Antibody Fv design against a HicB family antitoxin

The target was a type II toxin-antitoxin system HicB family antitoxin from Ignavibacteriota.

Target sequence: MKKEYLIIVEKGKNNLSAYVPDLPGCIATAATEKELLKLMEEGIEIHISDMRQRGYRIPSPKTKGFKIETAA

Starting Fv, numbered sequentially along each chain: VH: QVQLQQSGAELVKPGASVKLSCKASGYTFTRYLMNWVRQRPEQGLEWIGWILIQIGQTQYNEKFKGKATLTTDTSSSTAYMQLSRLTSEDSAVYFCARGTFFSGLPYWGQGTLVTVSA VL: DIVMTQSPATLSVTPGDRVSLSCRASQSIRSFLHWYQQKSHESPRLLIKYAKKLMSGIPSRFSGSGSGSDFTLSINSVEPEDVGVYYCQNSIPLSPTFGAGTKLELK

This is the structural model for those sequences.
Amino acid sequence: MKKEYLIIVEKGKNNLSAYVPDLPGCIATAATEKELLKLMEEGIEIHISDMRQRGYRIPSPKTKGFKIETAA
Amino acid sequence: QVQLQQSGAELVKPGASVKLSCKASGYTFTRYLMNWVRQRPEQGLEWIGWILIQIGQTQYNEKFKGKATLTTDTSSSTAYMQLSRLTSEDSAVYFCARGTFFSGLPYWGQGTLVTVSA
Amino acid sequence: DIVMTQSPATLSVTPGDRVSLSCRASQSIRSFLHWYQQKSHESPRLLIKYAKKLMSGIPSRFSGSGSGSDFTLSINSVEPEDVGVYYCQNSIPLSPTFGAGTKLELK
Repeated sequence: MKKEYLIIVEKGKNNLSAYVPDLPGCIATAATEKELLKLMEEGIEIHISDMRQRGYRIPSPKTKGFKIETAA
Repeated sequence: QVQLQQSGAELVKPGASVKLSCKASGYTFTRYLMNWVRQRPEQGLEWIGWILIQIGQTQYNEKFKGKATLTTDTSSSTAYMQLSRLTSEDSAVYFCARGTFFSGLPYWGQGTLVTVSA
Repeated sequence: DIVMTQSPATLSVTPGDRVSLSCRASQSIRSFLHWYQQKSHESPRLLIKYAKKLMSGIPSRFSGSGSGSDFTLSINSVEPEDVGVYYCQNSIPLSPTFGAGTKLELK
């Protein structure tokens, strides 16, 4: 069953960082968005594999992101 | 630059508790894991746990559950570790170290020596 | 928990030697393996991240190799300043544990 986890990307001073609201500890930084998303995909996969090996339930994706336009 | 400044050495009696601090300085907008690591005399590095600073979520090495409690004060950019029911086995240097899932731990504090003596 | 096993425990060398330090994980950690150097009375220093990526400012004589569960830190020509203890660590969130370390010392 495919699952989709929301990734939040934040711009830092000299890099980008990302975290997964529904998977604590899955945090990465990188210089570019392309590099960051590749690291996050790989990191999520290995973290889920580790949880399965331990017999843990995999947290369901519960977080959604929306963009709301406001008056500047 | 990110710098981690740890609280000063502690001399305590068995059975007491101690609360160690680790203050991050430098300009950061990124989320991170603050790790705590023990090093007993002439021994290796032992991972104690981490705390996700922005939301306070923790993960502990099973060996340290009930011994260590990790907390944060985000307004002061400070992480804390409380060690409970101290024994001589807890005498060690305690490091804080900041990193992410992928980068390992590029930033380390200078360590806090805790000495437990009767 | 993920157990990180380092060998040898101690390695006695002469300057100029090529050395290899082994680290094995009890399960696959892909490339989420990091190497640290700790000199006497100092905090650990990150040398290599992601098994193979040398950190900025680290001499090119250091290199890392491996993936999955078997990893190696190599020093192609040891210098006296390399004396210290070397640790590997996985960064898997539930159990980011260290190996016991390899002490590098001069003969």

All structures and binding changes were computed predictions, and none was checked by experiment.

1. The first candidate combined heavy F101I and light P93A. Heavy F101 had touched target C26, I27, G43 and I46, with a backbone hydrogen bond to I27; light P93 had rested on target G25 and H47. Predicted binding was far weaker, so the starting design remained the baseline. No reliable pose emerged to explain the loss.

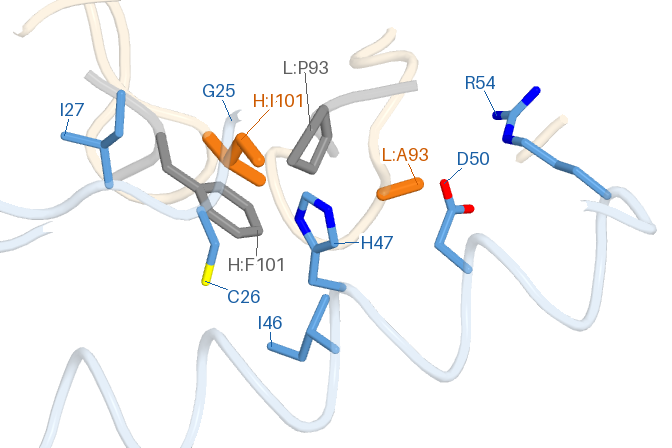
Heavy F101I and light P93A near target G25, I27 and H47, with old side chains gray, new ones orange and target residues blue. These views use one predicted model apiece and draw its polar contacts as dashes; some don't hold up in repeat predictions, and the text doesn't count them.

2. Heavy Y32F and F102S replaced a tyrosine that grazed target I27 and a phenylalanine lying against target A28, L39, M40 and G43. This candidate was predicted to bind better and became the baseline. Heavy F32 still only grazed the target, while S102 kept target A28 and L39 and hydrogen-bonded to the T29 backbone. That bond may have outweighed the lost packing.

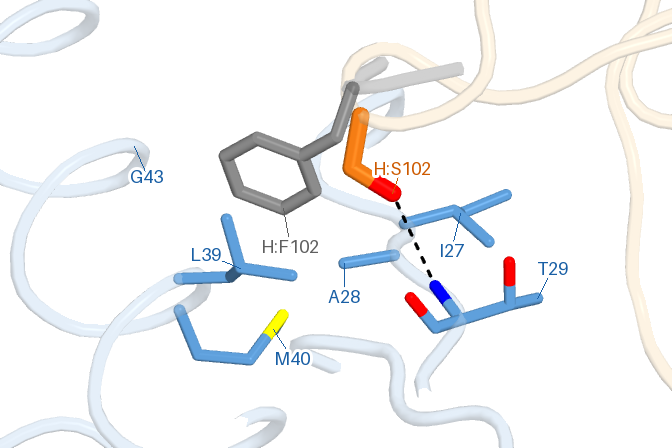
Heavy F102S beside target A28, T29 and L39.

3. Heavy F101R and light S31W changed the residue nestled against target C26, I27, A28, M40 and G43, and a serine that brushed target E42. The calculation strongly disfavored the pair. No dependable pose was found, though burying arginine's charge in a largely nonpolar patch was a plausible cost.

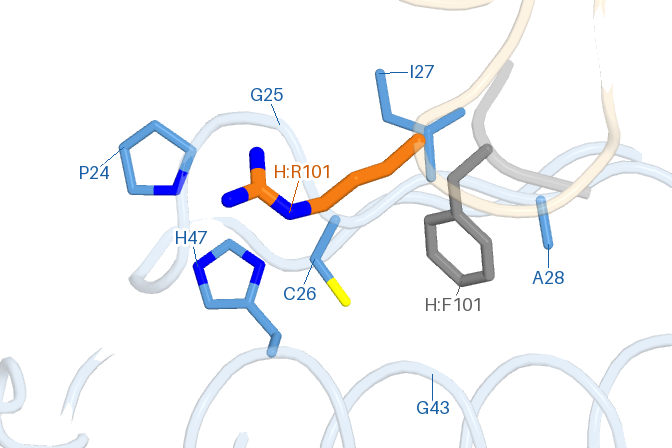
Heavy F101R near target C26, I27 and G43.

4. Heavy Q54R and Q57Y replaced two glutamines, the first without a steady partner and the second touching target P24. The swaps were expected to enhance affinity and were carried forward. Heavy R54 formed a salt bridge with target E10 and leaned on Y19, while heavy Y57 stayed on target P24. The added charge pair probably helped, although neither swap was tested alone.

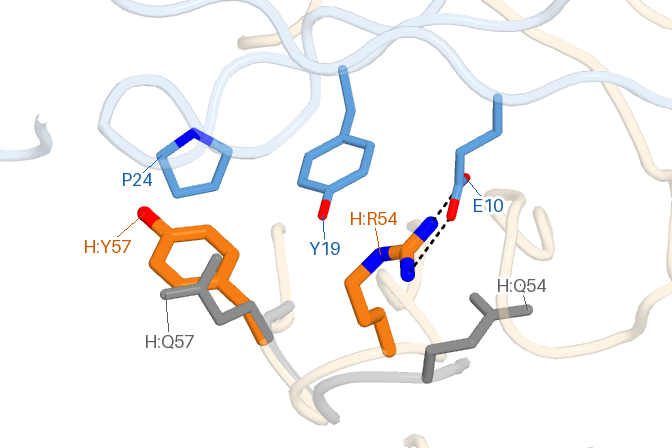
Heavy Q54R and Q57Y with target E10, Y19 and P24.

5. Heavy Y57N and light P93R altered the contacts with target P24 and with target G25 and H47, respectively. The candidate was far inferior by the score. Light R93 kept both partners, but heavy N57 scarcely reached target P24, and heavy L33 and W50 lost target G25. Packing around this target loop seemed to have loosened.

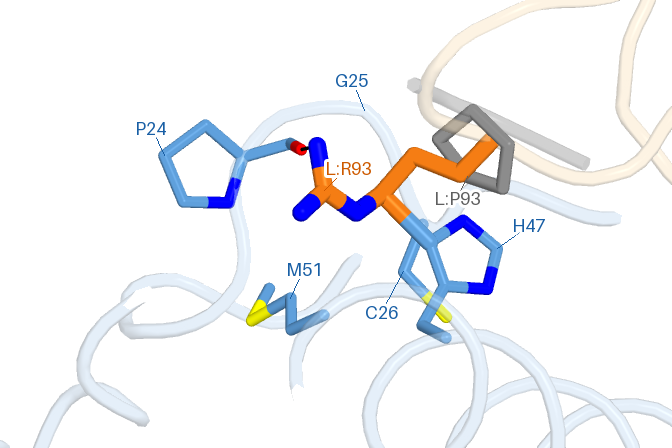
Light P93R near target G25 and H47.

6. Light Y50W came with light P93E. Y50 had touched target L39 and hydrogen-bonded to E42, while the proline lay on target G25 and H47. Predicted binding was much weaker. The Fv adopted a different pose, with light W50 on target G25 and light E93 just reaching target T29. Losing either the tyrosine hydroxyl or the rigid proline could have undermined the original arrangement.

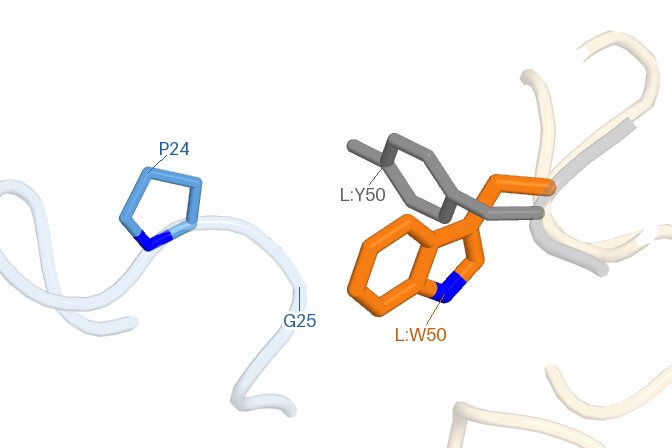
Light Y50W near target P24 and G25, with the old binder overlaid on the new pose.

7. Heavy R31T and Y57F changed an arginine that bonded to target E10 and the K11 backbone, and the tyrosine on target P24. The pair was expected to reduce affinity. Heavy F57 kept its contact, but T31 lay against target Y19 and I27, and both heavy-chain salt bridges to target E10 vanished, which likely explained the decline.

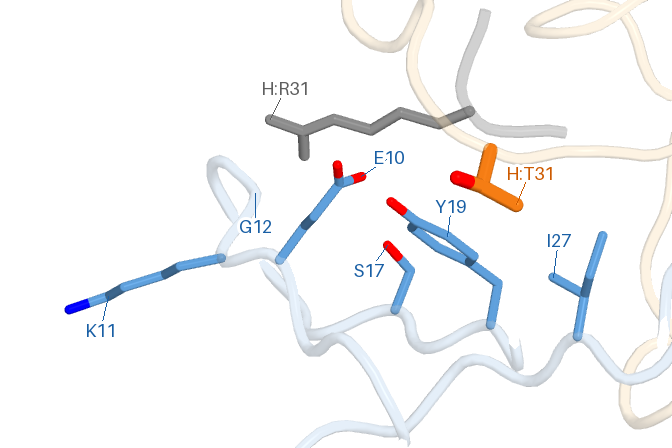
Heavy R31T among target E10, K11, Y19 and I27.

8. Heavy T100W and light K53H replaced a threonine against target I27 and A28 and a lysine paired with target E35. This candidate was predicted to bind far worse. The tryptophan additionally reached target S17 and T29, but the E35 salt bridge disappeared and heavy R31 lost its bond to target K11. Crowding, the missing charge or both may have been responsible.

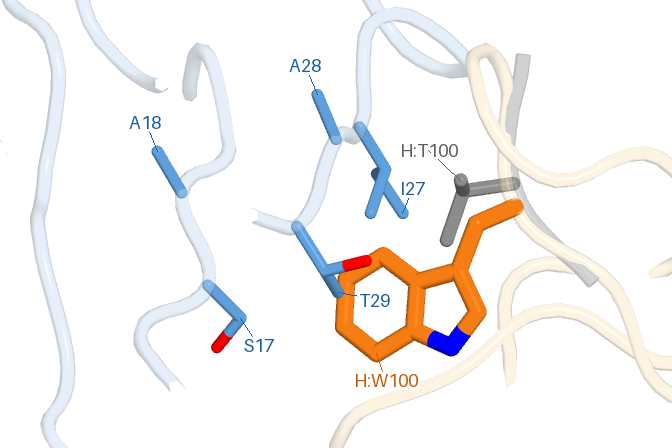
Heavy T100W against target S17, I27, A28 and T29.

9. Heavy Y57M accompanied light I92K. The tyrosine had contacted target P24, and the isoleucine target I46 and D50. The calculation heavily disfavored the result. Both new residues kept those partners, although light Q27 lost its hydrogen bond to target D50. The contacts explained little; lysine's charge may have been poorly suited to nonpolar target I46.

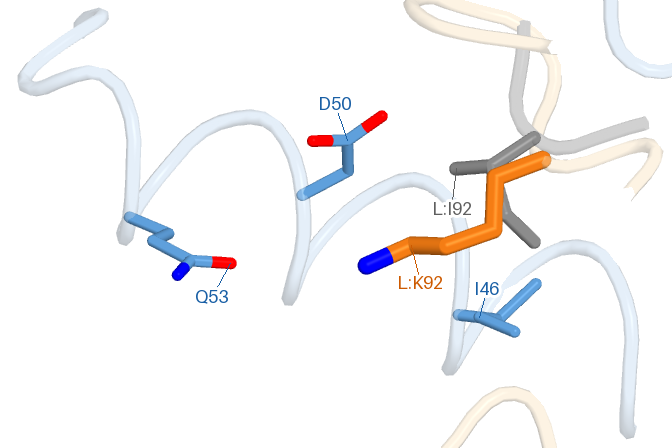
Light I92K beside target I46, D50 and Q53.

10. Heavy I53P and F101I changed a residue with no steady target contact and the phenylalanine spanning target C26, I27, A28, L39, M40 and G43. Predicted binding was stronger, and both swaps entered the baseline. Heavy I101 retained only target G43 and the backbone bond to I27, while heavy P53 stayed off the target. Contacts did not explain the gain, though proline may have stiffened its loop. Since isoleucine was tolerated here, light P93A became the likelier cause of the loss in candidate 1, albeit on a different baseline.

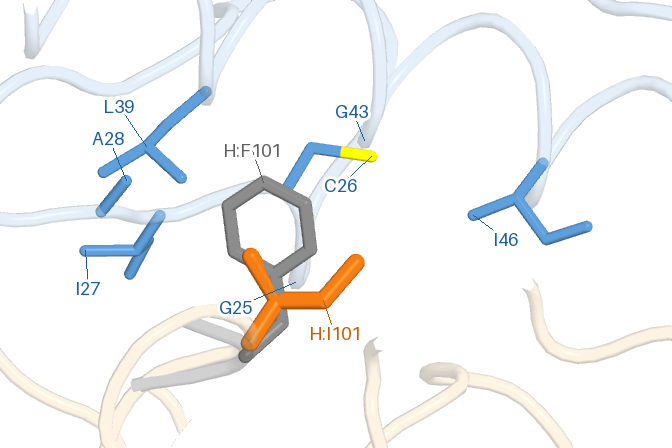
Heavy F101I near target I27, A28 and G43.

11. Heavy R31K and light L94Y replaced the arginine at target E10 and K11 and a leucine among target H47, M51, R54 and Y56. The candidate was markedly inferior by the score. Light Y94 added target D50 and heavy K31 kept its salt bridge, but the bond to target K11 was lost, as were the links from heavy R54 to target E10 and heavy S102 to target T29. These losses perhaps outweighed the extra packing.

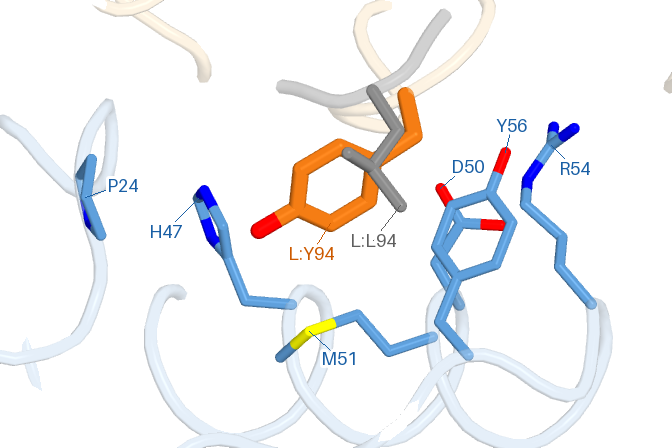
Light L94Y among target H47, D50, M51, R54 and Y56.

12. Heavy I55N and light I92V changed two isoleucines, one skimming target P24 and the other touching target I46 and D50. Predicted binding was essentially unchanged, and the baseline stood. Heavy N55 made no lasting contact, while light V92 kept both partners, suggesting that a smaller aliphatic side chain sufficed.

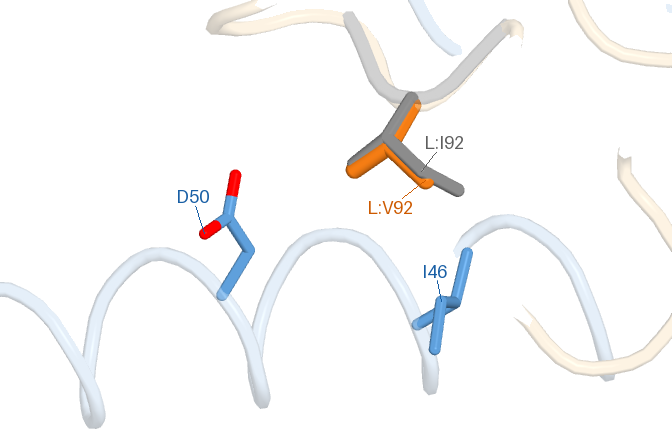
Light I92V beside target I46 and D50.

13. Heavy R31Y and light L94D again altered the arginine at target E10 and K11 and the leucine at target H47, M51, R54 and Y56. They were expected to reduce affinity sharply. Heavy Y31 offered target E10 a hydrogen bond in place of a salt bridge. Light D94 retained packing only with target R54 and sat near target D50, where the like charges probably repelled each other.

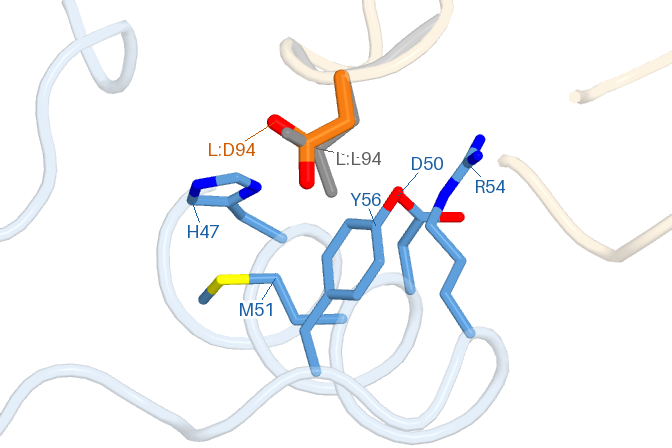
Light L94D near target H47, D50 and R54.

14. Heavy L33G was paired with heavy S102I. The leucine had covered target G25 and I27; the serine had touched target A28 and L39 and bonded to T29. The candidate was predicted to bind much worse. Heavy G33 lost contact, and I102 took over the backbone bond to target I27 from heavy I101 while giving up target T29. A shifted loop and the gap left by leucine were both plausible causes.

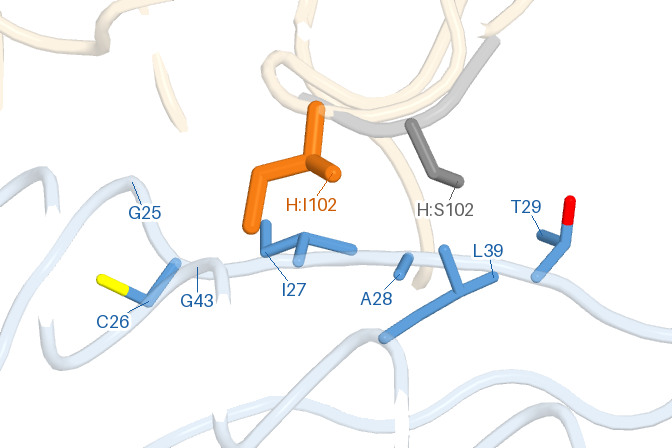
Heavy S102I against target C26, I27, A28 and G43.

15. Heavy S102N and light L94I changed the serine at target A28, T29 and L39 and the leucine at target H47, M51, R54 and Y56. The calculation showed no clear preference, so neither was kept. Both replacements preserved those contacts, including the hydrogen bond to the target T29 backbone, apparently because each supplied similar chemistry.

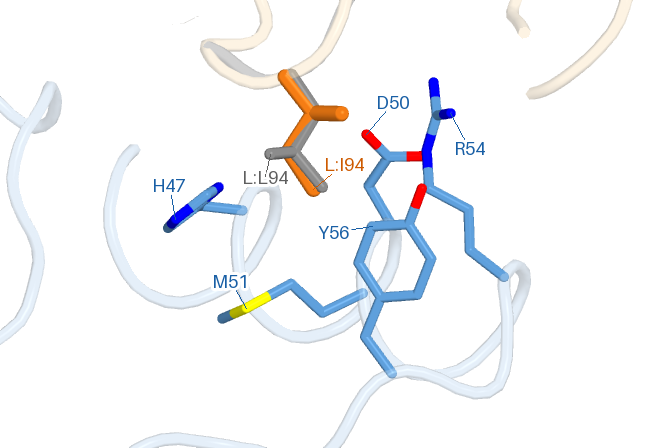
Light L94I among target H47, M51, R54 and Y56.

16. Light I29M and I92L replaced one isoleucine at the fringe of target I46 and another against target I46 and D50. The candidate was about level by the score, leaving the baseline in place. Both positions kept their contacts, consistent with a tolerance for similar nonpolar side chains.

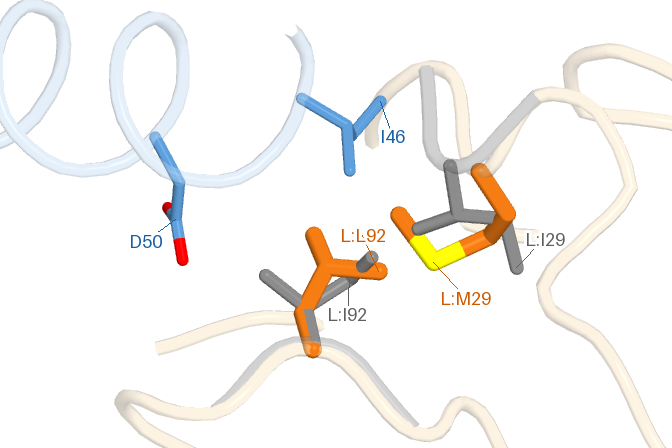
Light I92L and I29M near target I46 and D50.

Candidate 10 was the best overall and was predicted to bind far better than the start, with a confidently modelled interface. It carried heavy Y32F, I53P, Q54R, Q57Y, F101I and F102S, with the light chain unchanged.

Final Fv: VH: QVQLQQSGAELVKPGASVKLSCKASGYTFTRFLMNWVRQRPEQGLEWIGWILPRIGYTQYNEKFKGKATLTTDTSSSTAYMQLSRLTSEDSAVYFCARGTISSGLPYWGQGTLVTVSA VL: DIVMTQSPATLSVTPGDRVSLSCRASQSIRSFLHWYQQKSHESPRLLIKYAKKLMSGIPSRFSGSGSGSDFTLSINSVEPEDVGVYYCQNSIPLSPTFGAGTKLELK

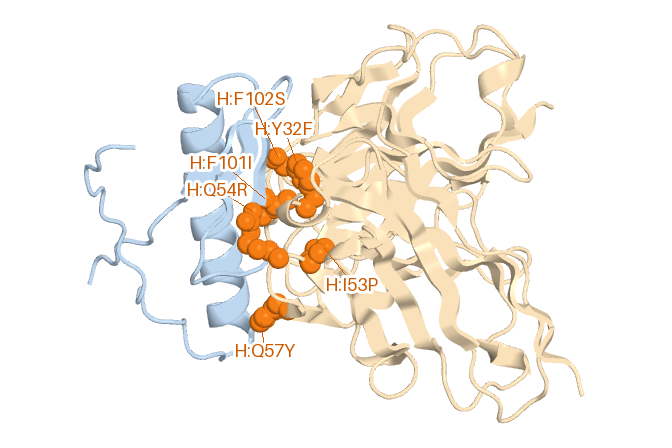
The final complex, with the target pale blue, the binder pale orange and side chains that differ from the start as orange spheres.

On the heavy chain, the predictions favored arginines at 31 and 54 facing target E10, tyrosine at 57 on target P24, and leucine at 33 over target G25 and I27. Along the target's I27–T29 strand, they favored compact heavy T100, a nonpolar residue at 101 bonded backbone to backbone, and a small hydrogen-bonding serine or asparagine at 102.

On the light chain, they favored proline at 93 between aliphatic residues at 92 and 94, set against the target helix around I46 and H47. The best design also retained light Y50 at target E42 and light K53 at target E35.

Candidates were disfavored when they put charge at heavy 101 or light 92–94, enlarged heavy 100 or light 94, stripped the heavy 33 side chain, or replaced heavy R31 or light P93. Because swaps always came in pairs, these single-position preferences remained inferences.